# Reshaping a nanobody against RPB4, side chain by side chain

The target, RNA polymerase II subunit RPB4 from Ecdysozoa: MVLEFENAETLLISEVHMLLEHRKDQNESAEDEQEFSDVFMKTLTYTDRFRKFKNKETISAVRNLLMQTKKLHKFELAAIANLCPETTEEAKSLIPSLEGRFEDEELQAILDDIQTKRSIQY

The starting nanobody: QVQLVESGGGLVQPRGSLRLSCAASGFTGIIYEMSWYRQAPGKEREMVSTIIPALGITNYSDSVKGRFTISRDNAKNTVYLHMNSLKPEDTAVYYCNAFSLTSSPWGQGTQVTVSS

Modelled complex:
């Protein structure tokens, strides 16, 4: 079982968006343009546009799936979750470090499971 | 079990300094955000400071900006609240909170009393 400490510092785009929304909602009464910088607002918009998972349950399920495979480096986990490639060929093209470390069937099963979790989420 | 334990409270003179600690244990997932809140007698619990460790983002209430600093120990799931230039208005029970996917527990609180 992979310890969460090894993956605690790597956030998915979906998680960043969730946290920024949480921060924004907490400061509704005190919000002004100066306290929510251009960088904050641009990051919120970017993460909303590119997030692949829309709720905490899906995020948790995908993290657990990817963390259970002990072959993934932290950046590979984040890249797979952020990009959600559909095929092993696409995954290896986007994330060259995967080459030679997974059987195609093994990797494809992981990618298919992520797509299933995406299709049943809200 | 999941626990947050605050420590470091006490009695201090005005314009003094104090460091609070919040140690998190028993979490099996990622702690996305840790926060300090406080509650003075007869008042509602209010946010003091937050930190999102992975992003390096901190936030402070207006009443403590420039006086308090939140930080964390990367190795220990521990956050600190460094309180400087303390005022009698800072007297309260200080609570730690953690935000994770499965739980958002509170600690038991630590009393800070600022009096001359």

The site was mostly helical, running along target residues E15 to Q26, with K56 to R63 on another helical stretch and L11 on a nearby loop. Numbering is sequential along each chain, with no antibody scheme. All structures and outcomes here were computed from models of the interface, and none was measured.

## I57L and N59W

The binder's I57 and N59, in CDR2, only grazed target R23, with I57 also brushing L20. The predicted effect of the substitutions was positive, and both were carried forward. L57 remained peripheral, but W59 lay against target R23 and F40, and the backbone of binder Y60 gained a hydrogen bond to target Q34. Tryptophan's broad ring suits arginine and aromatic neighbors, making it the likelier contributor, though it was not tested alone.

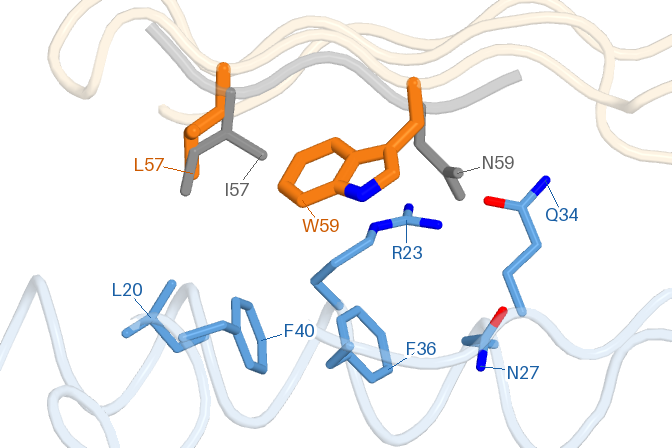
N59W and I57L near target L20, R23, Q34 and F40, with old side chains gray, new ones orange and target residues blue. Dashes in these pictures mark polar contacts in a single prediction; only those that persist from model to model count as bonds in the text.

## L55D and F99L

L55 in CDR2 rested on target L11 and V16, while F99 in CDR3 met target L19 and H22. Replacing both was predicted to weaken binding greatly, leaving no reliable docking position. A charge among hydrophobic residues and the loss of a ring could each be responsible.

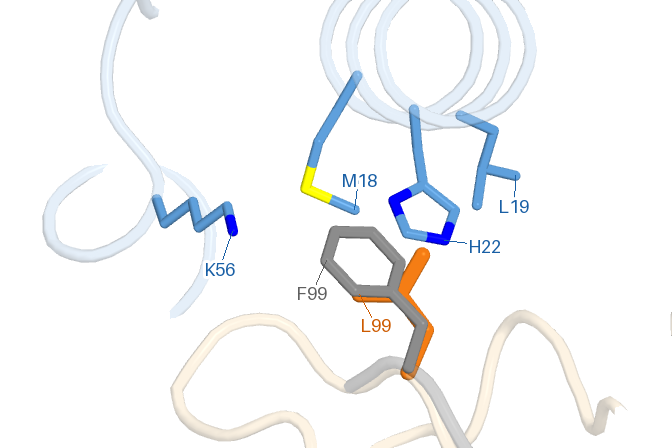
F99L beside target M18, L19, H22 and K56.

## F99H

This design changed only the ring that touched target L19 and H22. The predicted effect was strongly negative, and the nanobody could not be placed with confidence. Histidine is aromatic, but perhaps too small and polar for this spot.

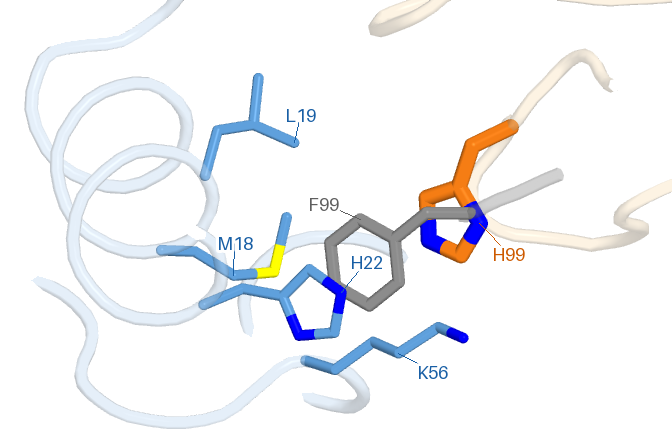
F99H with target M18, L19, H22 and K56.

## S35A and F99Y

S35 in CDR1 had skimmed target R23, and F99 lay on target L19 and H22. Predicted binding was essentially unchanged, and neither substitution was kept. A35 made no lasting contact, while Y99 retained phenylalanine's partners, probably because it has the same six-membered ring.

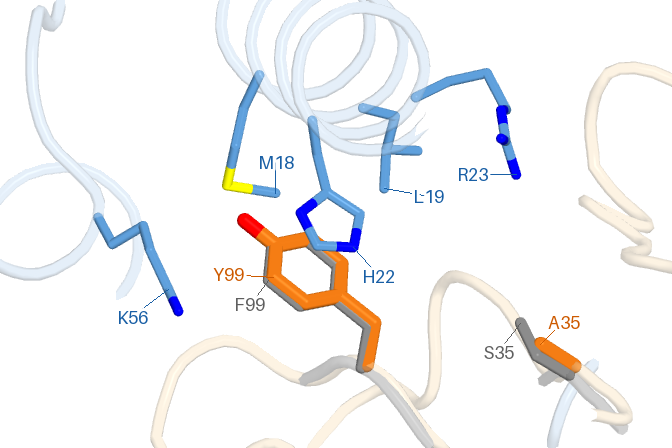
F99Y and S35A near target L19, H22 and R23.

## E33L

E33 in CDR1 formed a hydrogen bond with target H22 and a salt bridge with R23. Leucine here was predicted to strengthen binding, giving a new best design so far. L33 nestled against the same residues, and the nanobody shifted so that its S35 and T50 hydrogen-bonded to target Q26. Exposed salt bridges often earn little because water competes for the charges, so nonpolar contact may have been worth more.

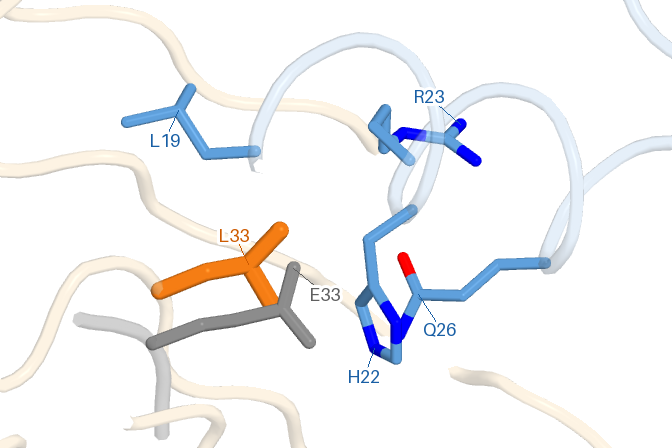
E33L among target L19, H22, R23 and Q26.

## Y32N and P53L

Y32 in CDR1 covered target L11, E15, M18 and L19 and hydrogen-bonded to E15, while P53 in CDR2 touched target F5. The predicted effect was neutral, and the pair was dropped. N32 kept only target L19, and L53 had no stable partner. The nanobody moved, however, bringing its L55 onto target L11 and its F99 onto L19, which may have compensated.

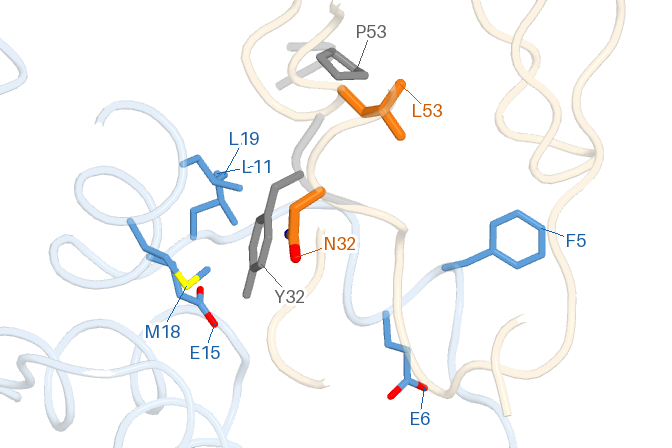
Y32N and P53L near target F5, L11, E15 and L19.

## I30H and M34P

In CDR1, I30 leaned on target L11 and M34 just reached target F5. These substitutions had a negative predicted effect. H30 touched target T10 and hydrogen-bonded to R63, P34 met target F5, and binder I31 paired its backbone with target E4 and E6. Those gains apparently did not cover the losses, which included binder T50's bond to target Q26 and W59's contact with target F36.

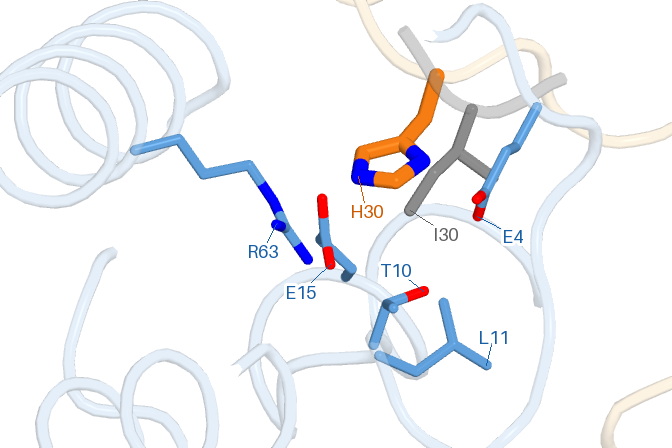
I30H with target T10, L11, E15 and R63.

## I31V

I31 in CDR1 sat against target L3 and F5. Shortening it made little difference to predicted binding, so isoleucine stayed. V31 still touched target F5 and formed a backbone hydrogen bond with E4, as seems reasonable for so similar a side chain.

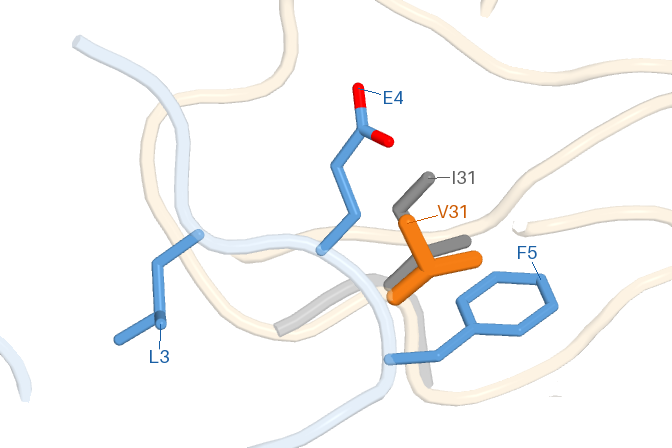
I31V beside target L3, E4 and F5.

## L33I and L101Y

L33 contacted target H22 and R23, and L101 in CDR3 lay among target M18, K56, I59 and S60. Together the substitutions were predicted to strengthen binding, and this became the best design so far.

I33 now met target L19 and H22. Y101 kept target M18, I59 and S60 and added a hydrogen bond to E15, an acid that binder Y32 had released. The nanobody also shifted, setting its I31 on target L11 and E15. Tyrosine plausibly suits this mixed surface by offering both a ring and a hydroxyl, but the pair shares the credit.

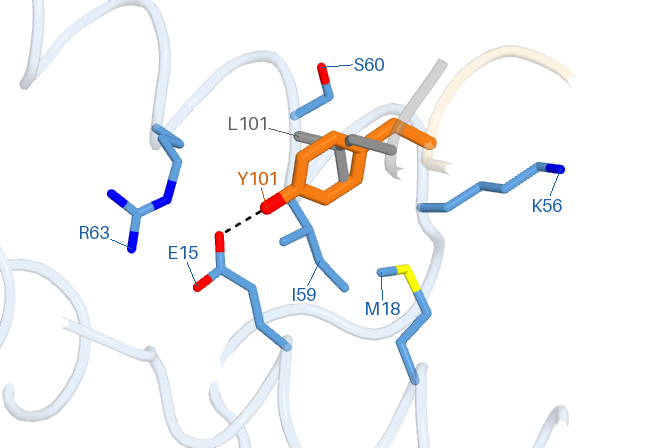
L101Y among target E15, M18, I59 and S60.

## I33L and S104D

I33 touched target L19 and H22, whereas S104 in CDR3 had no consistent partner. For this pair, the predicted effect was negative. D104 formed a salt bridge with target K56, but L33 traded target L19 for R23, and binder I31 and L55 left target L11. The altered seating may have cost more than the bridge supplied.

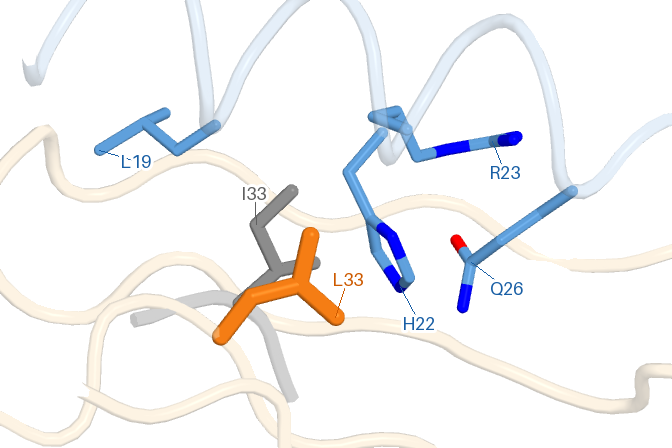
I33L near target L19, H22, R23 and Q26.

## I33L

Here I33, lying on target L19 and H22, was the only residue changed. Binding was predicted to weaken sharply. L33 held only target H22, and binder I31 again lost target L11 and E15. Although leucine had beaten glutamate, isoleucine's branch near the backbone seemed to fit better in the design containing Y101.

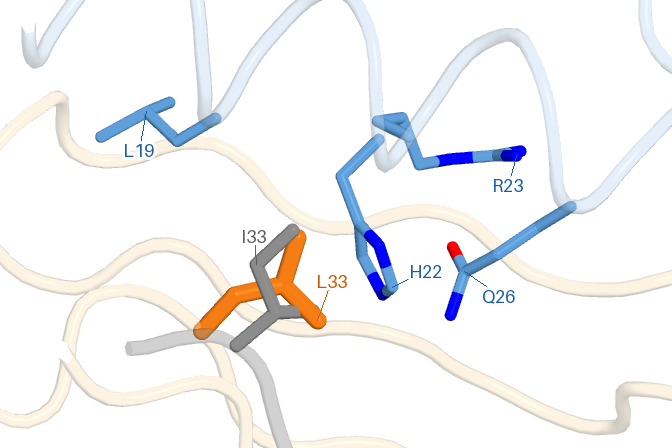
The single substitution I33L with target L19, H22, R23 and Q26.

## L55S

L55 filled a patch formed by target L11, V16 and L20. Serine had a large negative predicted effect, and no dependable complex emerged. A small polar residue presumably cannot cover this greasy surface, which also fits the earlier result involving aspartate.

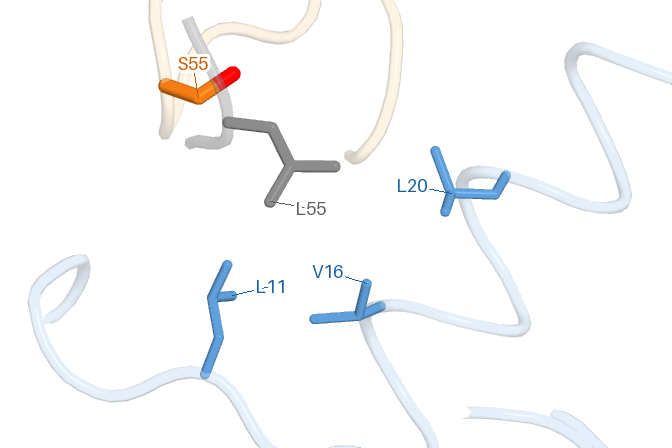
L55S laid onto the earlier design's pose, with target L11, V16 and L20.

## Y32K and I52Q

Y32 by now only brushed target L19, while I52 in CDR2 pressed against it. The substitutions were predicted to weaken binding severely, with no clear binding position left. Polar glutamine against a leucine is a plausible cause, but the lysine could also have mattered.

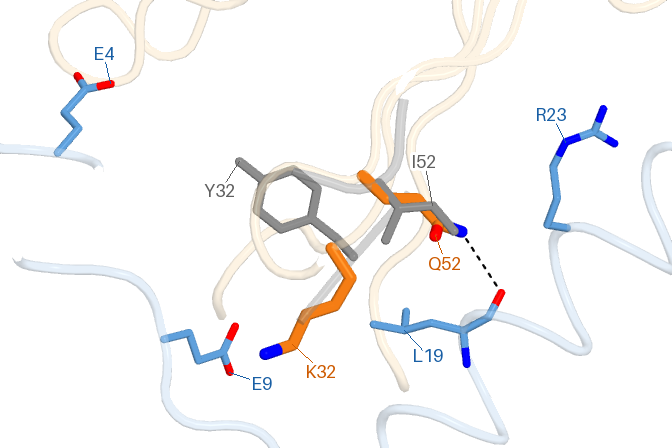
I52Q and Y32K with target E4, E9, L19 and R23.

## A54R and Y101W

A54 in CDR2 touched target L11, and Y101 bridged target E15, M18, I59 and S60. Enlarging both proved strongly negative in the prediction. R54 hydrogen-bonded to the target backbone at E6 and E9, while W101 moved toward target R63, N64 and M67, abandoning E15 and M18. The extra bulk probably displaced the nanobody, whose I31 and L55 also lost contacts.

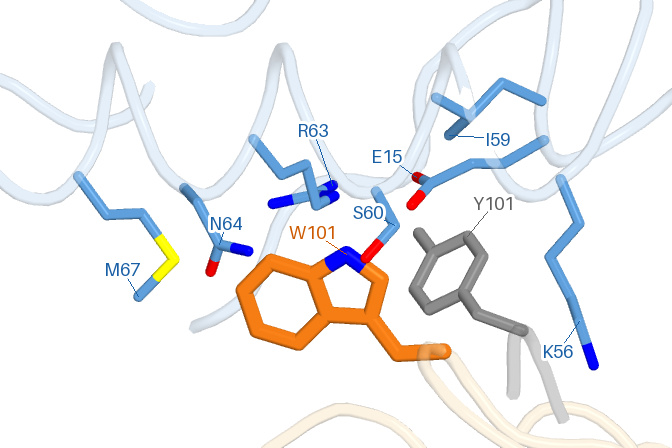
Y101W near target E15, S60, R63, N64 and M67.

## W59E

W59 spanned target R23, F36 and F40. With glutamate, predicted binding fell steeply and the model found no convincing placement. An acid might pair with the arginine, but it likely cannot replace a ring against the phenylalanines.

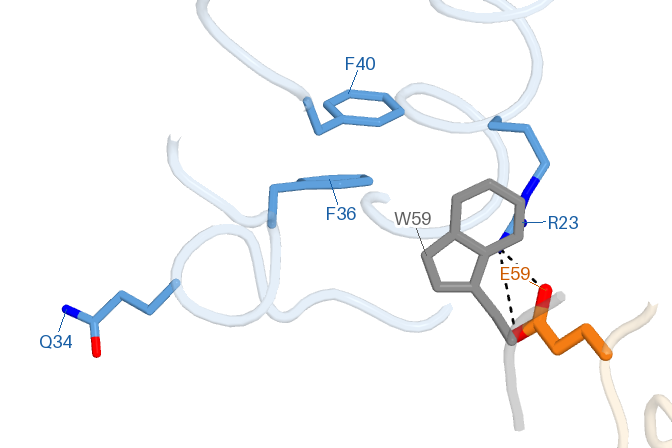
W59E beside target R23, F36 and F40.

## I31F and I33L

I31 lay across target L11, E15 and L19, and I33 touched target L19 and H22. This design was predicted to weaken binding. F31 found no lasting contact, and L33 kept only target H22. Since I33L alone had fared even worse, the decline cannot be pinned on phenylalanine.

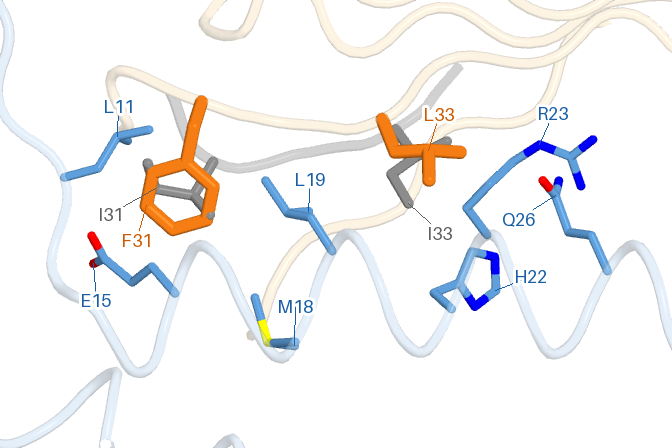
I31F and I33L with target L11, E15, L19 and H22.

## F99I

F99 now rested on target M18 and H22. The predicted effect of isoleucine was negative. I99 made no regular contact, and binder W59 lost target F36. Hydrophobicity alone seemed insufficient without the reach of a large, flat ring.

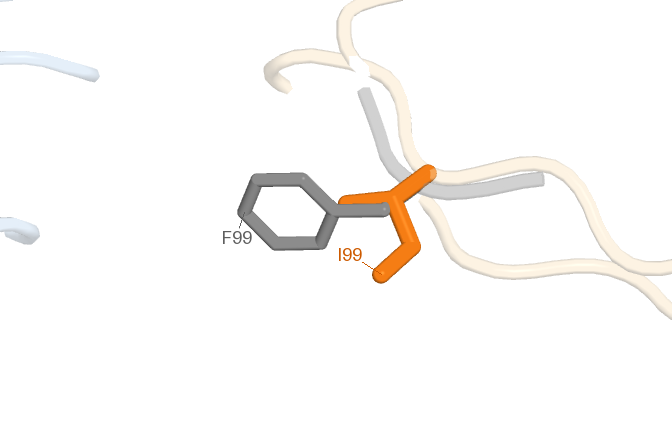
F99I, with the old binder laid onto the new pose.

## S104D

S104, which had no stable target contact, was changed alone. Predicted binding stayed about level, and serine was retained. D104 again formed a salt bridge with target K56, perhaps too exposed to add much. This pointed to I33L as the liability when the two were combined.

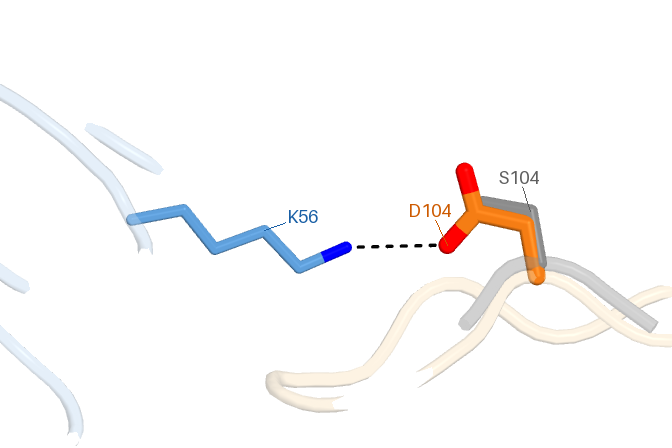
S104D beside target K56.

## What this target wants from a binder

The best design overall carried E33I, I57L, N59W and L101Y. It had a confidently modelled interface and was predicted to bind far better than the start.

Its sequence: QVQLVESGGGLVQPRGSLRLSCAASGFTGIIYIMSWYRQAPGKEREMVSTIIPALGLTWYSDSVKGRFTISRDNAKNTVYLHMNSLKPEDTAVYYCNAFSYTSSPWGQGTQVTVSS

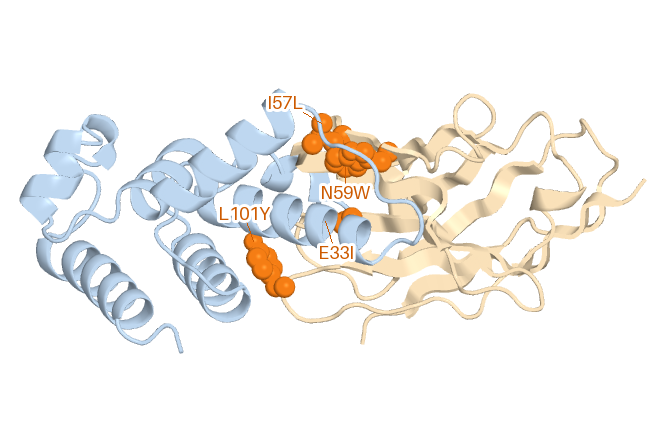
The whole final complex, with the target pale blue, the binder pale orange and side chains that differ from the start as orange spheres.

The predictions favor nonpolar cover for target L11, V16, L19 and L20, supplied by binder I31, I33, I52 and L55. At binder position 33 they prefer isoleucine to leucine when Y101 is present. They also favor well-placed rings: W59 against target R23, F36 and F40, phenylalanine or possibly tyrosine at 99 near target H22, and Y101 on target M18 and I59 with a hydrogen bond to E15. Binder S35, Y37 and T50 provide polar partners for target Q26.

The predictions argue against small polar or acidic residues at binder positions 55 and 59, and against histidine or aliphatic residues at 99. Less certainly, because these came in paired substitutions, they disfavor polarity at 52 and added bulk at 54 and 101. An extra salt bridge to target K56 brought no clear predicted gain.